The target is LptC, a lipopolysaccharide export protein from Gammaproteobacteria: MRKLFTLLIIILTGTAAYLWFEPADNNNALQTDQELLPDYVAQNVTRRIFNSDGYLVDSISAKRLEHFELLGFTQFEKPVYTLYNEQHQPIWQGSSQYAVWFPQDKIILEQQVKIDSLQHDELIEHIETESLEMLFPDNRLQNNQPVLISGKGFYIKGSGIKADLTTKTFQLVQHEQTVYDNED

The starting design is a 65-residue minibinder: MLDDLPEPVRELAREQLEAARRGEPPPPPVPVEDDEDYGYLVQPIRPDPDRPDAFEVSVIRYERR

Backbone model:
């Protein structure tokens, strides 16, 4: 009765859990999973996506790109991703050691994640963490890792971020420290 | 913008978007290696499965060896 949709949800959930479940055999699965080879690989790559009006809506550059059509995602090494608003202006740029891109859904940045504002009037200028998920439909950032948020004359440390880039708001799940540097 | 692409790449991307608007099936990715330093891979994509008439074009530039 619930089998078709339940099976699909289990498969998708299992894929995400598989990526985060780190028993010893995860390392072996990465080495022995040869039937899941990438469909294509590129070096020193830039991927740009243009809408039907010719505007750039997504941009990512990377040292290395691997695409997995069966699994529905693309992996990047040393990515630089640029987020655009509805006025086609670049608003945020993210970088990391690795990324996984799920079209129409999200991009996950991993290891040495840095998010920088490209707009000069933003209070928050930099976000640094070890893993960060950017949800495309909602223009949101989230994670469950230690986070450093900084701007002109301040920084905030905590764990777990939820940010809405459209409303320019953020929330720390666990706040640890705020330091304000008065400059006169 | 699309206009910043090399002419052969730009024309192919424009043609793929127009074909997608006409309801033509998306072609497989089309390579363009008209540049000595770079190759391009051009492919139409559907960003939203609930909007079957909404298409974008993916342009991958890669370094040639």
């Amino acid at each position: 009765m619930r089998k078709l949709f339940t099976l699909l949800i289990i498969i998708l959930t299992g894929t995400a859990a598989y990526l985060w479940f780190e028993p010893a055999d995860n390392n072996n699965a990465l080495q022995t999973d040869q039937e899941l080879l990438p469909d294509y690989v590129a070096q020193n790559v830039t991927r740009r996506i243009f809408n039907s009006d010719g505007y750039l809506v997504d941009s990512i550059s990377a040292k290395r790109l691997e695409h997995f059509e069966l699994l529905g995602f693309t992996q990047f090494e040393k990515p630089v991703y640029t987020l655009y608003n509805e006025q086609h202006q670049p608003i945020w740029q993210g970088s990391s050691q690795y990324a996984v891109w799920f079209p129409q859904d999200k991009i996950i940045l991993e290891q040495q994640v840095k998010i920088d504002s490209l707009q000069h009037d933003e209070l928050i200028e930099h976000i640094e963490t070890e893993s960060l998920e950017m949800l495309f439909p909602d223009n949101r950032l989230q994670n469950n890792q230690p986070v450093l948020i900084s701007g002109k004359g301040f920084y905030i440390k905590g764990s777990g971020i939820k940010a809405d880039l459209t409303t320019k708001t953020f929330q720390l799940v666990q706040h640890e420290q705020t330091v304000y540097d008065n400059e006169d | 913008m699309l206009d910043d692409l090399p002419e052969p790449v730009r024309e192919l991307a424009r043609e793929q978007l127009e074909a997608a608007r006409r309801g033509e099936p998306p072609p497989p990715p089309v390579p363009v290696e008209d540049d000595e330093d770079y190759g391009y891979l051009v492919q139409p994509i559907r960003p939203d499965p609930d909007r079957p008439d909404a298409f974008e074009v993916s342009v991958i530039r890669y370094e040639r060896r």

The site follows a target strand from Tyr40 to Phe50, along with nearby strands and loops. The binder's third strand pairs with it through backbone hydrogen bonds. Every structure and binding outcome here is computed rather than measured.

Q: With binder glutamate 56 to leucine, is binding tightened or loosened?

A: Seemingly neither, in the prediction. This third-strand position keeps touching target Ile49 and Asn51, but its side chain and that of binder Val57 lose contact with target Phe50. A greasier side chain may offset that loss. The starting design remains the current lead.

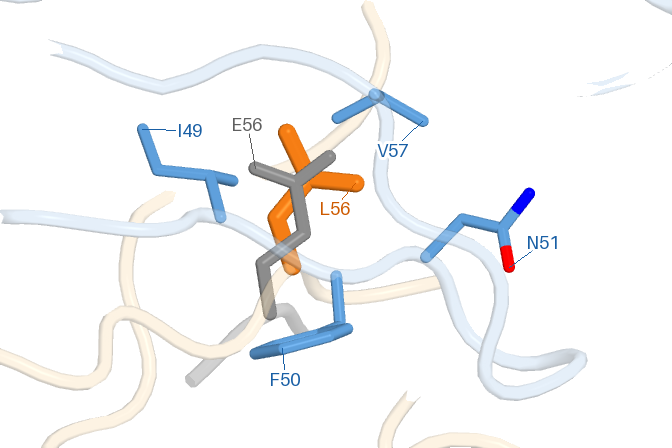
Glutamate 56 (gray) to leucine (orange), with target Ile49, Phe50 and Asn51 in blue. In every panel, a dashed line is a polar contact in that particular model; some don't hold up in repeat predictions, and the text doesn't count them.

Q: Gain, loss or no change from valine 59 to alanine?

A: A large predicted loss. The valine pairs its backbone with target Arg48 and rests against target Phe50, whereas the mutant cannot be placed reliably. Alanine is smaller and less inclined to form strands, so packing and pairing may both suffer.

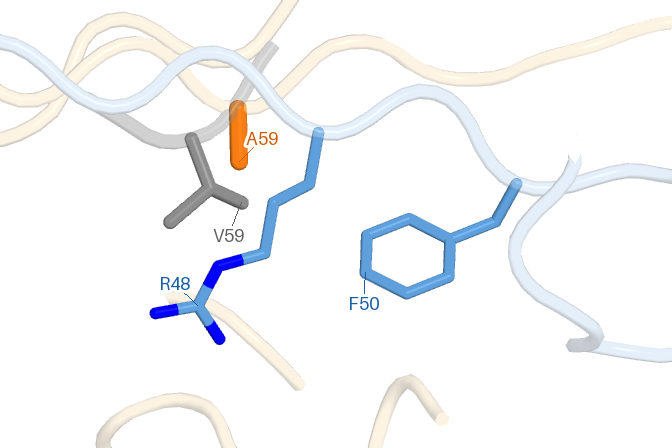
Valine 59 to alanine, with target Arg48 and Phe50.

Q: Where does arginine 21 to threonine stand relative to the current lead?

A: Behind it in predicted binding. From the binder's first helix, arginine touches target Ser52 and hydrogen-bonds to its backbone. Threonine makes no lasting contact, probably because it is too short.

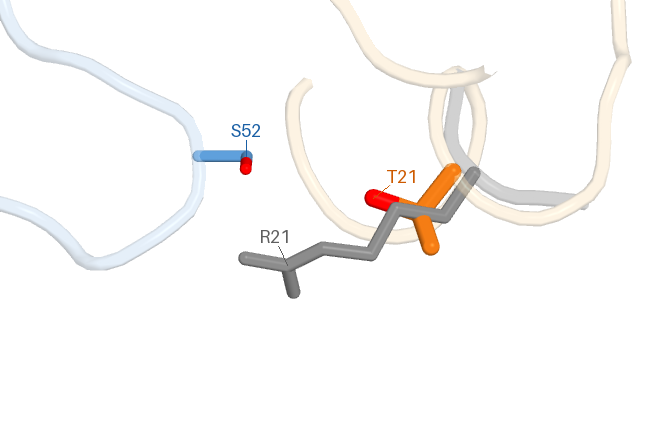
Arginine 21 to threonine, with target Ser52 and the old binder overlaid on the new pose.

Q: Would a mutant combining isoleucine 45 to valine, proline 47 to arginine and glutamate 56 to leucine be preferred?

A: Yes, it is predicted to bind better and becomes the current lead. The pose shifts. Binder position 45, on the second strand, gives up target Ile49 and only grazes Gln104. The new loop arginine finds no stable partner, and the leucine touches target Ile49 and Asn51 but not Phe50. These contacts do not explain the gain.

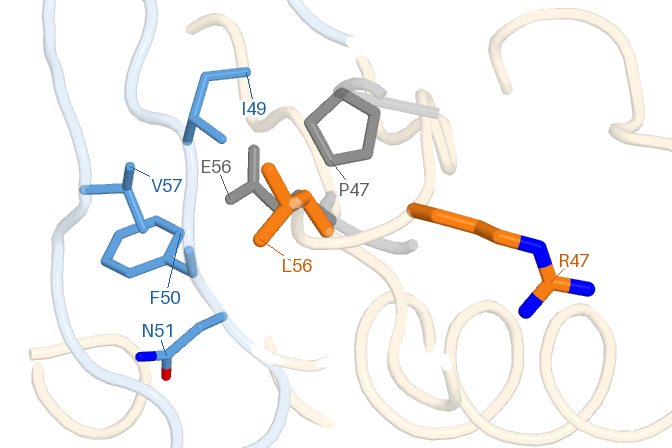
Glutamate 56 to leucine and proline 47 to arginine, with target Ile49, Phe50 and Asn51 and the old binder overlaid on the new pose.

Q: After valine 45 to isoleucine, does binding go down?

A: No, predicted binding goes up, making this the current lead. With its extra carbon, isoleucine reaches target Ile49, Pro103 and Gln104. Binder Arg47 gains a hydrogen bond to the target's Pro103 backbone, and binder Leu56 meets target Phe50. This design differs from the neutral first mutant only by Arg47, suggesting that the arginine helps.

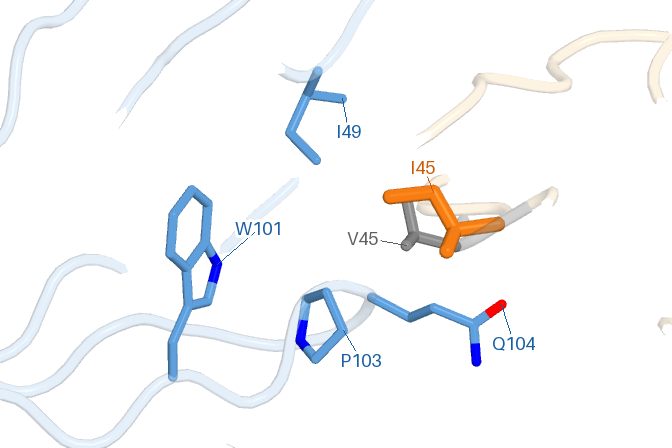
Valine 45 to isoleucine, with target Ile49, Trp101, Pro103 and Gln104.

Q: With leucine 56 to glutamine and isoleucine 60 to alanine, is binding tightened or loosened?

A: Loosened, by the look of the model. Both third-strand positions keep their partners, including target Arg47 for position 60. However, the pose shifts, separating binder Leu2 from target Gly54 and binder Leu41 from target Tyr40. New contacts elsewhere apparently fail to compensate, and neither substitution can be blamed alone.

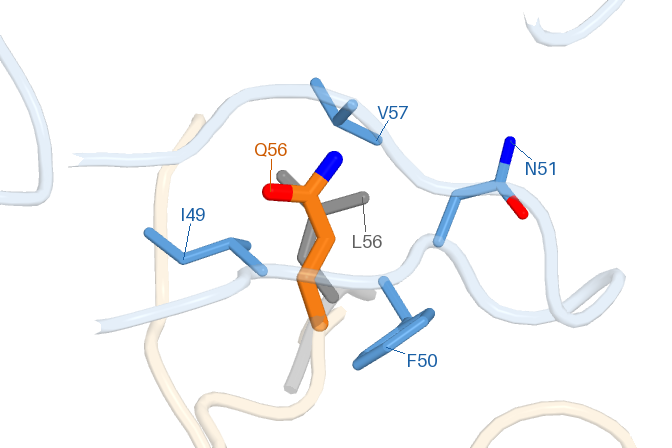
Leucine 56 to glutamine, with target Ile49, Phe50 and Asn51.

Q: Gain, loss or no change from aspartate 48 to isoleucine?

A: A predicted loss. The aspartate lies against target Pro137, which isoleucine only brushes. Binder Ile45 also loses target Pro103 and Gln104, and binder Arg47 loses its hydrogen bond to that proline. Aspartate often suits turns, so a branched hydrophobic replacement may distort this loop.

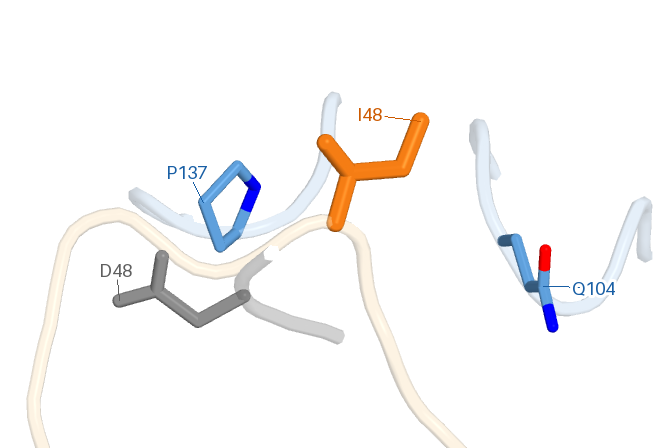
Aspartate 48 to isoleucine, with target Gln104 and Pro137.

Q: Where does binder tyrosine 40 to valine stand against the current lead?

A: Behind it, as computed. Neither side chain contacts the target consistently, yet the pose moves: binder Leu41 leaves target Tyr40, and binder Ile45 leaves target Ile49 and Pro103. The tyrosine may support the second strand from within the binder.

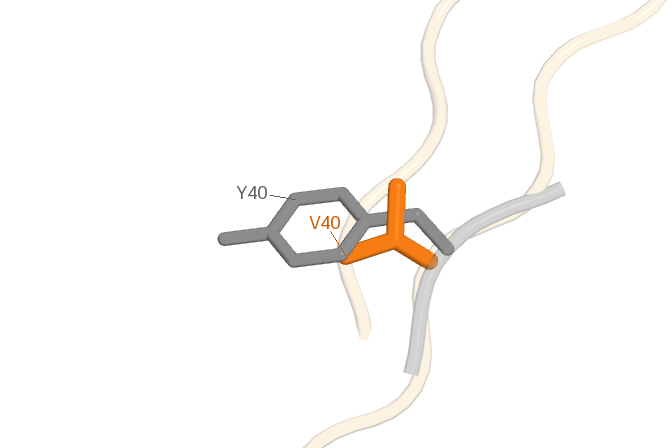
Binder tyrosine 40 to valine, with the old binder overlaid on the new pose.

Q: Would proline 29 to glycine, isoleucine 45 to valine and tyrosine 62 to valine together be preferred?

A: No, the current lead is predicted to bind far better. In a shifted pose, loop position 29 loses its faint touch on target Tyr40, and position 45 loses target Ile49, Pro103 and Gln104. Position 62 trades target Ala42 for Phe21 and Val45. Binder Arg47 also loses a salt bridge to target Asp58. Valine 45 has already fared worse than isoleucine, so it plausibly contributes.

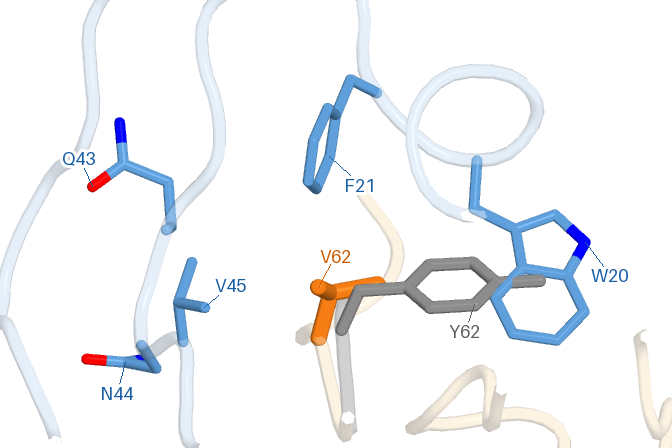
Tyrosine 62 to valine, with target Phe21 and Val45 and the old binder overlaid on the new pose.

Q: After leucine 2 to methionine, leucine 17 to histidine and arginine 47 to histidine, does binding go down?

A: Yes, predicted binding falls sharply. Methionine preserves the contacts with target Phe50 and Gly54, and binder His17 adds a hydrogen bond to the target's Ser52 backbone. Binder His47, however, loses the arginine's hold on target Ile49, Asp58, Pro103, Gln104 and Phe136. This shorter, mostly uncharged side chain is the likeliest cause, though it is not tested alone.

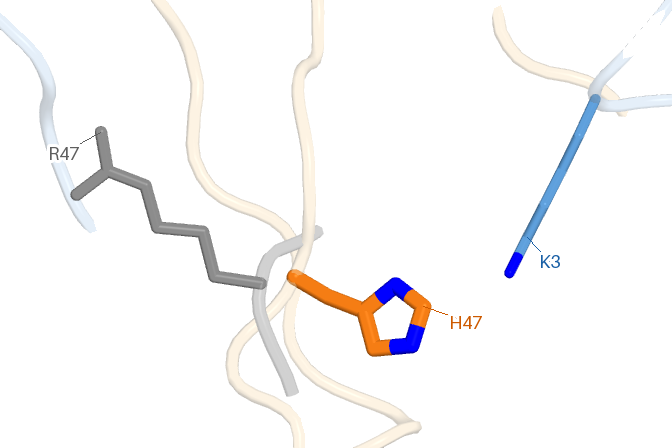
Arginine 47 to histidine, with target Lys3 and the old binder overlaid on the new pose.

Q: With leucine 41 to glutamate, is binding tightened or loosened?

A: Greatly loosened, according to the prediction. The second-strand leucine sits against target Tyr40, while glutamate finds no steady partner. Several binder contacts with target Pro103 and Gln104 also disappear. A charged group is probably a poor replacement for a hydrophobic one beside this aromatic ring.

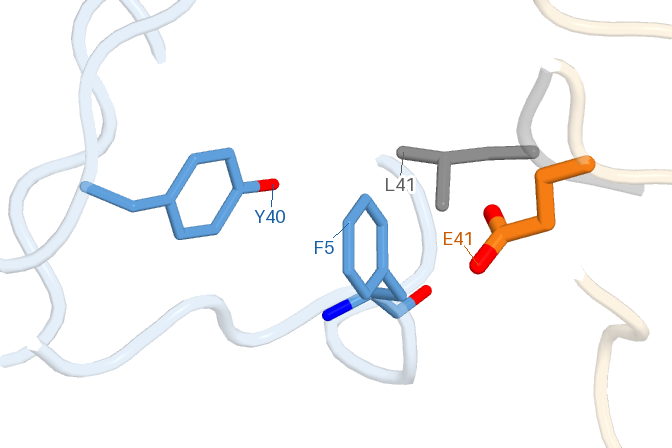
Leucine 41 to glutamate, with target Phe5 and Tyr40.

Q: Gain, loss or no change from leucine 5 to glutamine, leucine 56 to lysine and valine 57 to proline?

A: A large predicted loss. All three original residues touch target Phe50. Glutamine now only skims it, and lysine retains just target Ile49. Proline keeps its contact and backbone bond with target Phe50, but lacks an amide hydrogen and generally suits strands poorly. Lost hydrophobic cover and backbone strain could both contribute.

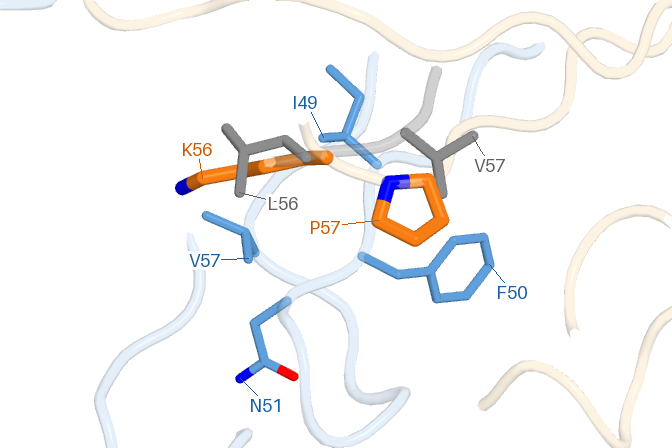
Leucine 56 to lysine and valine 57 to proline, with target Ile49, Phe50 and Asn51.

Q: Where does arginine 21 to asparagine stand relative to the current lead?

A: Behind it in modelled binding. By now the arginine only grazes target Ser52; asparagine has no regular contact, and binder residues 45 to 47 lose target Gln104. That distant effect has no clear explanation, but both shorter replacements at position 21 fare worse, so length or charge may matter.

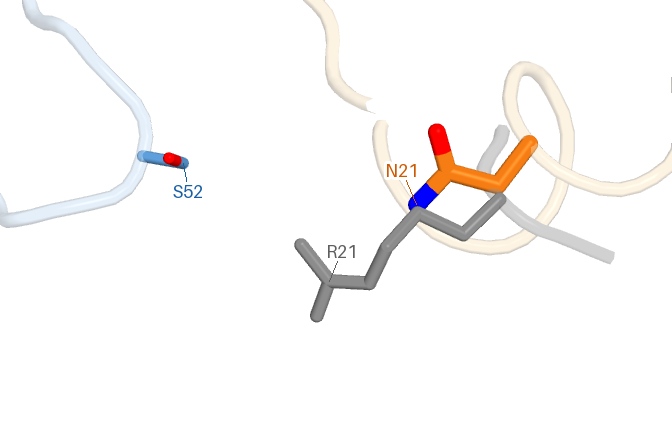
Arginine 21 to asparagine, with target Ser52.

Q: Would proline 26 to leucine with phenylalanine 55 to valine be preferred?

A: Yes, it is expected to bind better and becomes the current lead. Both positions lie in loops. Leucine gains a faint contact with target Gln104, and valine brushes target Asn51 and Ser52 as phenylalanine does. Binder Glu63 adds a backbone bond to target Gln43, but several poorer mutants share that bond, so the contacts leave the gain unexplained.

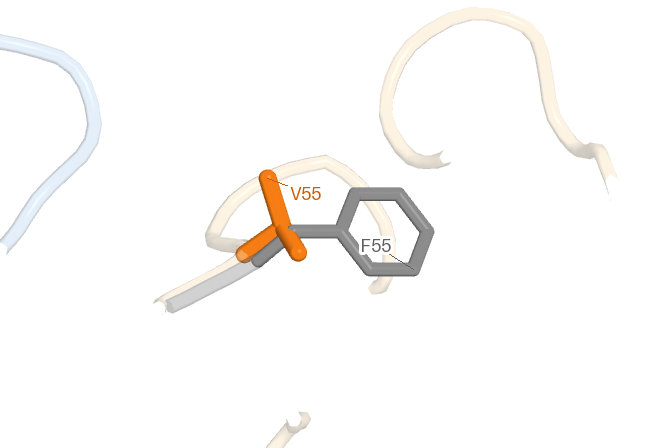
Phenylalanine 55 to valine in the binder.

Q: After arginine 47 to tryptophan and isoleucine 60 to glutamate, does binding go down?

A: Yes, steeply, in the prediction. Tryptophan keeps none of the arginine's contacts, including the salt bridge to target Asp58. Glutamate hydrogen-bonds to target Tyr40 but loses Leu65. The pose shifts, and binder Ile45 loses its partners. The result fits a need for arginine at binder position 47, although either substitution could be costly.

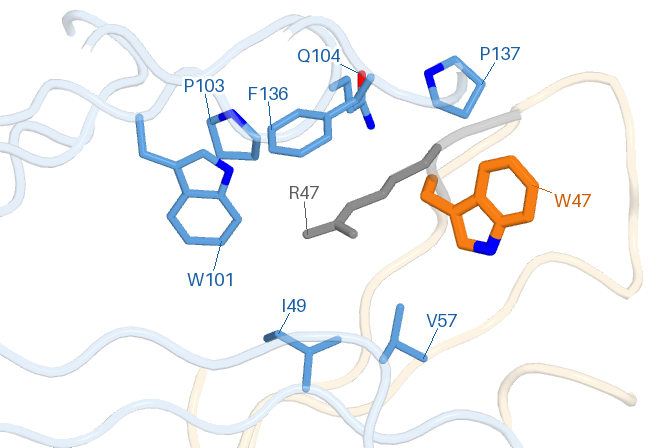
Arginine 47 to tryptophan, with target Ile49, Pro103, Gln104 and Phe136.

The best design carries proline 26 to leucine, proline 47 to arginine, phenylalanine 55 to valine and glutamate 56 to leucine. It has a confidently modelled interface and is predicted to bind far better than the start: MLDDLPEPVRELAREQLEAARRGEPLPPPVPVEDDEDYGYLVQPIRRDPDRPDAVLVSVIRYERR

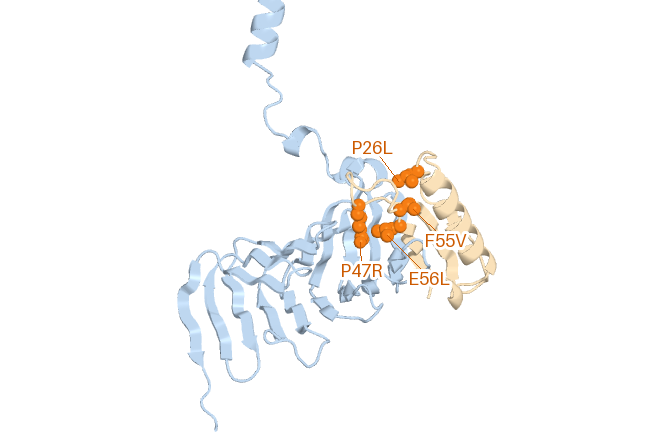
The final complex, with the target pale blue, the binder pale orange and side chains that differ from the start as orange spheres.

The predictions favor a binder that pairs Val57, Val59, Arg61 and Glu63 with the target strand through their backbones. They favor hydrophobic side chains around that pairing: binder Leu2, Leu5, Val57 and especially Val59 against target Phe50, binder Leu41 against target Tyr40, and binder Ile45 against target Ile49 and Pro103. Binder position 56 tolerates glutamate or leucine.

In the binder loop, they favor Arg47, long and charged enough to engage target Asp58, with Asp48 beside it. They also favor keeping binder Arg21 and Tyr40 despite their scant direct contact. The changes to avoid are shrinking binder positions 45 or 59, putting an acid at 41 and, less certainly, replacing Arg47 or Ile60 or introducing proline into the pairing strand.